Engineer: The target is a PqqD family protein from Chloracidobacterium: MTTFRPHPSVVSTEVEDTIVLLHLDTKRYFTLNSTGAAIWKHLSQGKAEDDIVSALTEEYDADASRLAASARRLLEQLEKAALIERA

The starting minibinder is: SKKNPDDEVDENGEPAYMIERPAAELPIAMYKILIKASKRFRRELKRLIRNLPGSEVALRAFYELLVSYINDILAKLERNLRMVKAGIDPAAQ

Analyst: None of these binders has been made or assayed; structures and binding outcomes alike are predictions.

Engineer: Binder Y69, in helix 2, rests against target P8 and hydrogen-bonds to its backbone. Does the Y69K design still hold onto the target as well as before?

Analyst: No, it is predicted to hold on far less well. Lysine finds no steady partner here, so losing both P8 interactions is the likely cost. The start remains the incumbent.

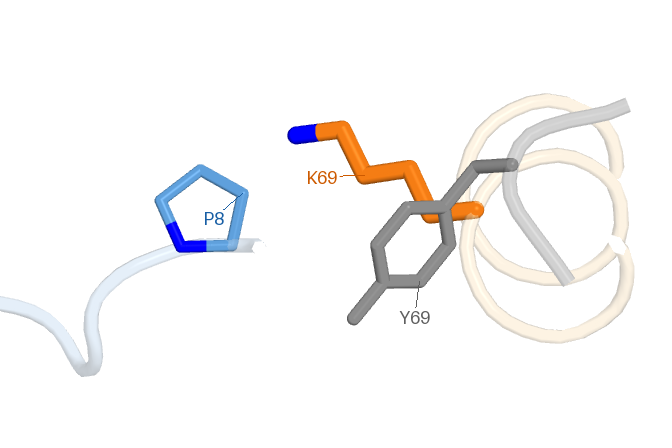
Y69K beside target P8, with the old side chain gray, the new one orange and the target blue. Each close-up shows one of several predicted models, with close polar atoms joined by dashes; the text counts only contacts that most of the models share.

Engineer: Binder loop residue L26 touches target L22 and Y29. How does L26F affect complex formation?

Analyst: It is predicted to leave it about the same. Phenylalanine also reaches target V20, but helix 1 loses contact with target S12 and partly with T13, perhaps cancelling the gain. Leucine stays.

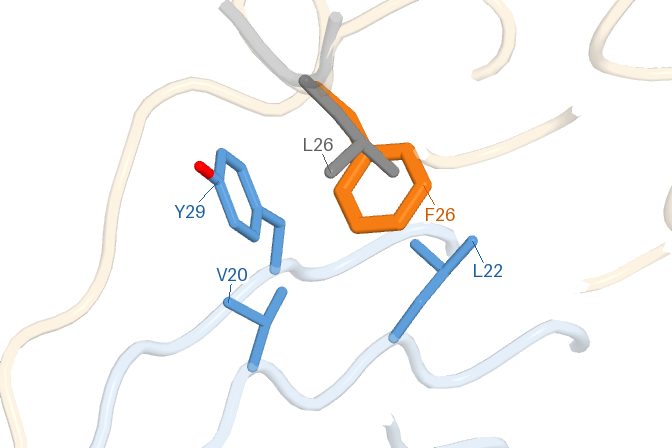
L26F with target V20, L22 and Y29.

Engineer: Binder loop residue E14 touches target R73, while strand residue E20 salt-bridges target R28 and lies against F30. Do E14A, E20P and L26F together improve affinity?

Analyst: No, predicted affinity drops sharply. A14 only grazes target R73, P20 loses target R28, and F26 keeps leucine's partners. Proline lacks a backbone NH and suits strands poorly, making it a suspect, though its effect isn't isolated.

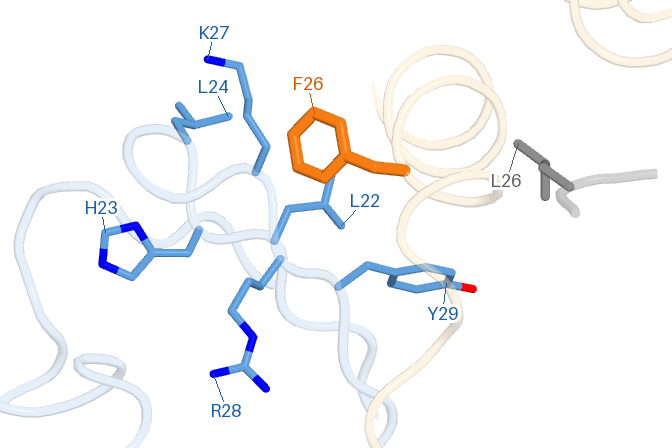
L26F near target L22 and Y29, with the old binder laid onto the new pose.

Engineer: Y69F removes the hydroxyl from the binder ring beside target P8. Is this design worse at binding than the incumbent?

Analyst: Yes, it is predicted to be far worse. The ring still touches target P8, but the backbone hydrogen bond is gone, suggesting that this pose depends on it.

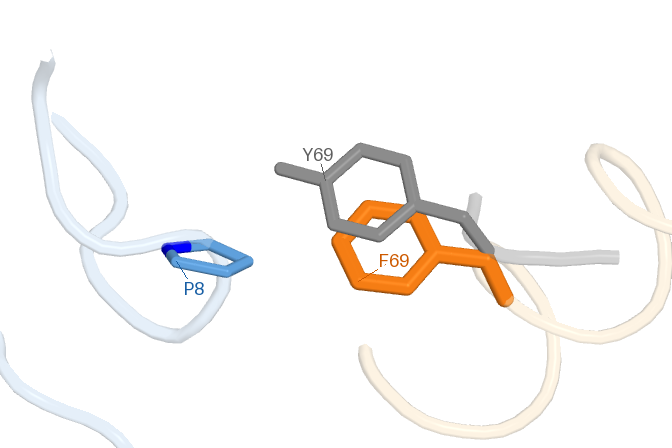
Y69F beside target P8.

Engineer: Binder K76, in helix 2, touches target L24 and salt-bridges D25. Is K76E worth pursuing together with L26A and Y69K?

Analyst: Yes, this design is predicted to bind far better and becomes the incumbent. The pose shifts: binder K69 now touches target L24 and salt-bridges D25, binder E76 pairs with target K27, and binder A26 keeps only target Y29. The two matched charge pairs may stabilize the new placement. No single replacement gets the credit, and Y69K, harmful alone, evidently depends on its context.

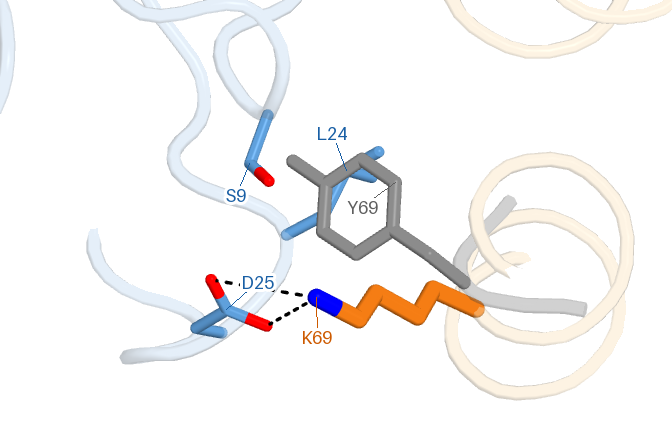
Y69K with target S9, L24 and D25, the old binder overlaid on the new pose.

Engineer: Binder loop residue K3 makes backbone hydrogen bonds with target E59 and D61 and touches Y60. Binder E14 salt-bridges target R73, and I73 in helix 2 meets target L22, L24 and K27. Do K3R, E14D and I73W render the binder less effective?

Analyst: No, it is predicted to be about equally effective, so none is kept. Each retains its partners, plausibly because charge or hydrophobic character is conserved.

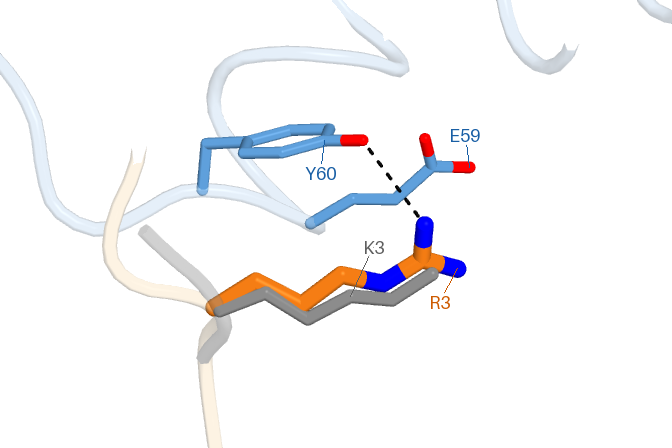
K3R with target E59 and Y60.

Engineer: Binder L34, in helix 1, contacts target L22 and Y29; F62 and L66, in helix 2, touch target P8 and S9 respectively. With L34S, F62V and L66M, does the binder hold on as well?

Analyst: No, its predicted hold is far weaker. None of the three keeps a steady contact. Lost hydrophobic packing is the likely cause, though the blame can't be divided.

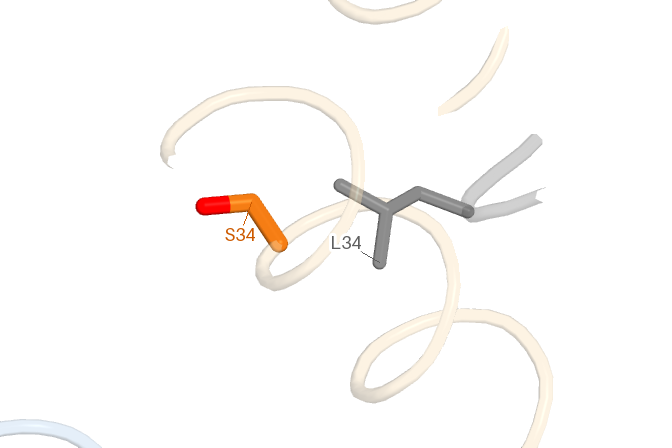
L34S, with the old binder laid onto the new pose and no target residue close enough to draw.

Engineer: What does F62Y alone, at that contact with target P8, do to complex formation?

Analyst: It is predicted to leave it essentially unaffected. Tyrosine still covers target P8, and its hydroxyl appears to add little. The incumbent stands.

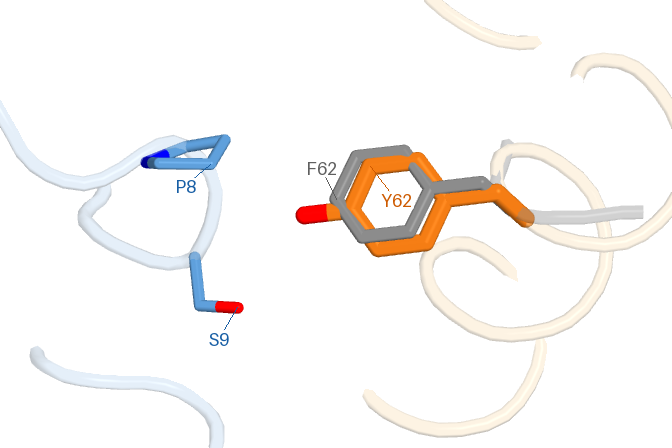
F62Y with target P8 and S9.

Engineer: Does F62H, a smaller and more polar ring, improve affinity?

Analyst: No, predicted affinity is steady, and F62 stays. Histidine also lies against target P8, suggesting that various flat rings suit this proline.

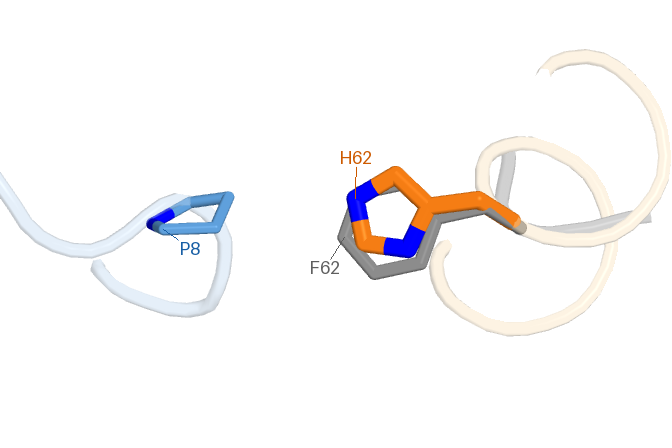
F62H beside target P8.

Engineer: E20D shortens the binder's acid facing target R28 and F30. Is this design worse than the incumbent?

Analyst: No, it is modelled as equivalent, and E20 stays. Aspartate keeps the R28 salt bridge and the F30 contact, so the exact length seems unimportant.

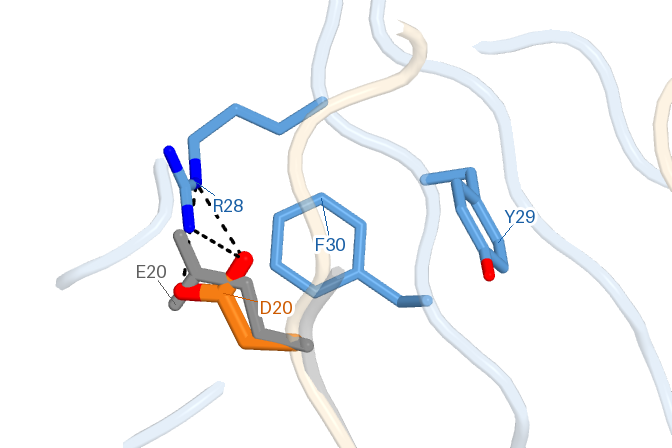
E20D with target R28, Y29 and F30.

Engineer: Binder K69 touches target L24 and salt-bridges D25. Is the reversal, K69Y, worth pursuing?

Analyst: Not for binding, which is predicted to be about unchanged. Tyrosine instead leans on target K27 and hydrogen-bonds to its backbone, perhaps compensating for the lost bridge. Lysine stays.

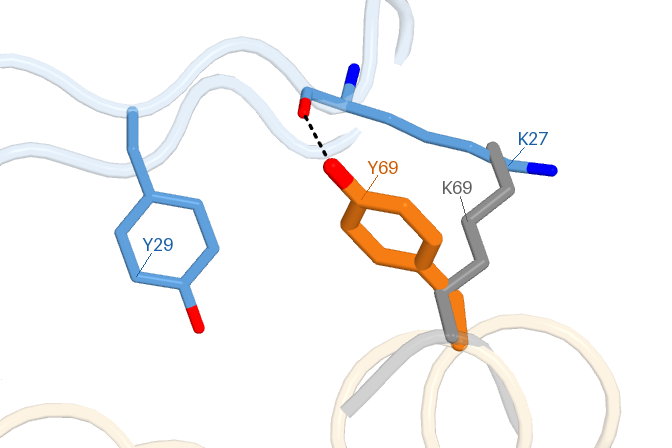
K69Y with target K27 and Y29, the old binder overlaid on the new pose.

Engineer: Binder K3 lies along target E59 to D61, A26 touches target Y29, and K69 pairs with target D25. Do K3R, A26I and K69E render the binder less effective?

Analyst: Yes, far less effective in the prediction. R3 and I26 keep their partners, with R3 adding a hydrogen bond to target Y60, but E69 puts negative charge beside target D25. Repulsion is a plausible cause, though not isolated.

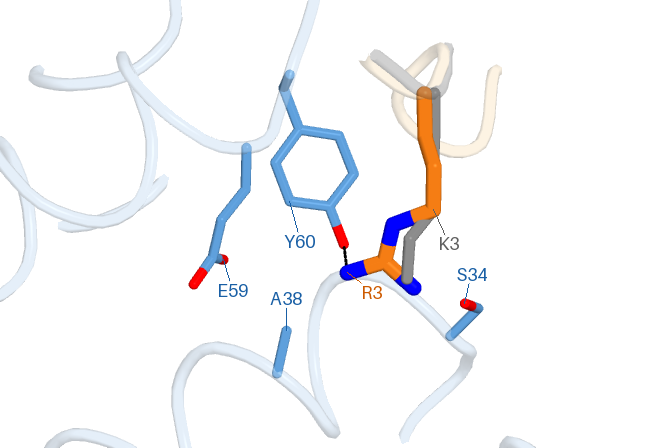
K3R with target S34, A38, E59 and Y60.

Engineer: In binder helix 1, M30 covers target V20 and Y29, and L34 covers target L22 and Y29. With M30D and L34M, plus F62L opposite target P8, does the design hold on as well?

Analyst: No, it is expected to hold on less well. D30 and L62 have no stable partners, and M34 keeps only target Y29. Placing an acid at a hydrophobic patch and removing a ring may both contribute.

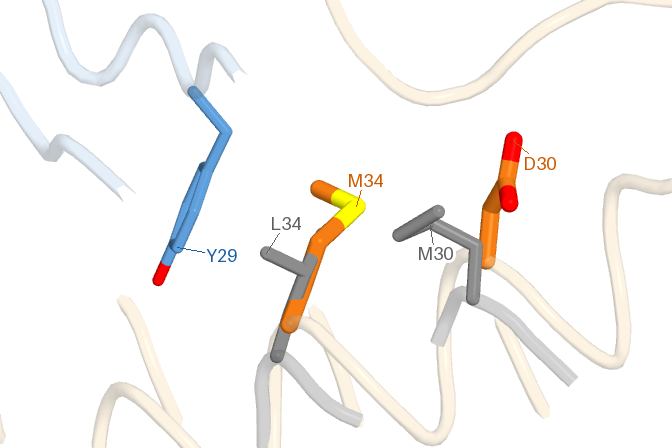
L34M and M30D near target Y29, with the old binder laid onto the new pose.

Engineer: Binder F41, in helix 1, sits against target V11 and L24. What is the outcome of F41R for complex formation?

Analyst: Complex formation is predicted to be favored, and this becomes the incumbent. Arginine keeps only target V11, which doesn't explain the gain. Contacts rearrange elsewhere, with binder D6 salt-bridging target R66 and binder E8 hydrogen-bonding to target S34, so the benefit may be indirect.

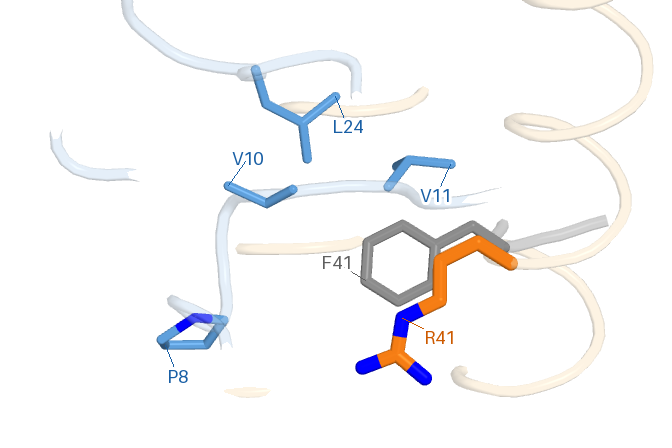
F41R with target P8, V10, V11 and L24.

Engineer: Binder K69 now hydrogen-bonds to target S9 besides engaging L24 and D25. Does K69Y improve affinity in this setting?

Analyst: No, predicted affinity drops. Tyrosine touches target L24 and D25 but loses both the salt bridge and the hydrogen bond. This time it makes no bond to target K27, which may explain the difference.

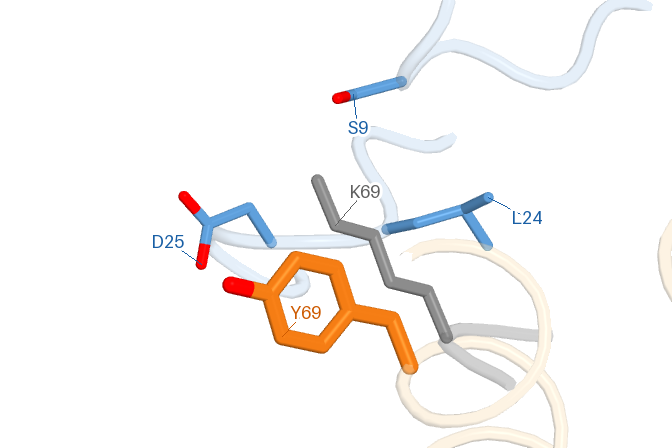
K69Y with target S9, L24 and D25.

Engineer: Binder loop residue A16 touches target T35 and L74, and its backbone bonds to target S70. Is A16F worse than the incumbent?

Analyst: No, predicted binding is equivalent, so alanine stays. The ring reaches further, to target I39, L56 and L67, but binder E8, G13 and P15 lose contacts, possibly offsetting the extra packing.

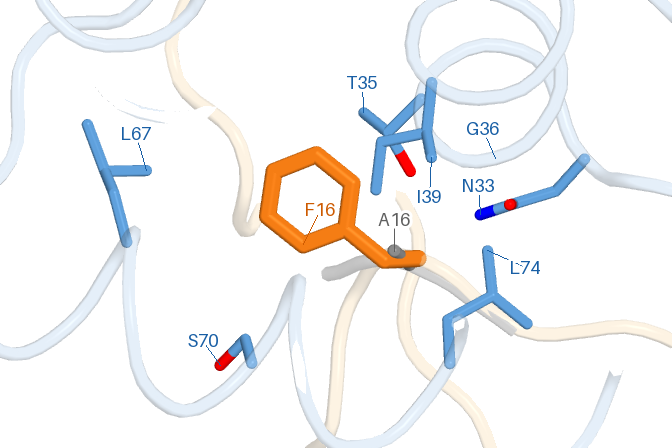
A16F with target T35, I39, L67, S70 and L74.

Engineer: Next door, binder P15 touches target S70 and bonds through its backbone to target N33 and T35. Is P15Y worth pursuing?

Analyst: Not for binding; the prediction is about unchanged. Tyrosine reaches target A62 and L67 and hydrogen-bonds to R66, while binder D6 loses its bridge to that arginine, perhaps an even trade. Proline stays.

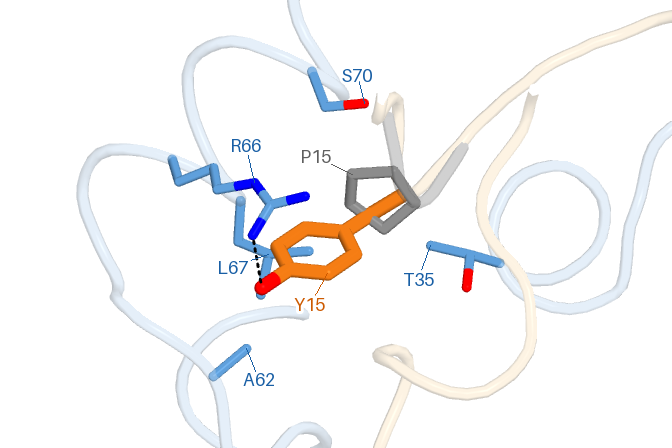
P15Y with target T35, A62, R66, L67 and S70.

Engineer: Which design ranks best overall?

Analyst: The one carrying L26A, F41R, Y69K and K76E, predicted to bind far better than the start, with a confidently modelled interface: SKKNPDDEVDENGEPAYMIERPAAEAPIAMYKILIKASKRRRRELKRLIRNLPGSEVALRAFYELLVSKINDILAELERNLRMVKAGIDPAAQ

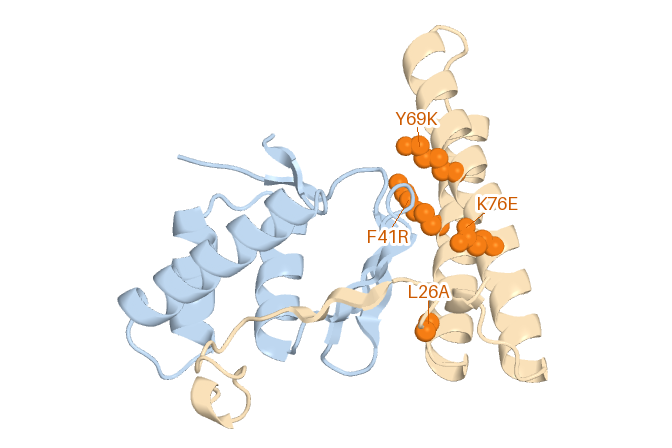
The final complex, with the target pale blue, the binder pale orange and side chains that differ from the start as orange spheres.

Engineer: What does this target want from a binder?

Analyst: The predictions favor a binder strand, around residues 17 to 21, whose backbone pairs with target Y29, T31 and N33. Along it, hydrophobic M18 nestles among target F30, L32, L74 and L78, and an acid at 20 meets target R28.

On the binder's helices, they favor hydrophobic residues at 30 and 34 over target V20, L22 and Y29, a ring at 62 against target P8, and arginine over phenylalanine at 41. Lysine at 69 and glutamate at 76 complement target D25 and K27, and are favored as a set with alanine at 26. Without that set, 69 does best as tyrosine.

Extra bulk at binder 15, 16, 26 or 73 shows no predicted gain. The combined replacements argue, less directly, against proline at 20, an acid facing target D25, and small polar residues at 30 or 34.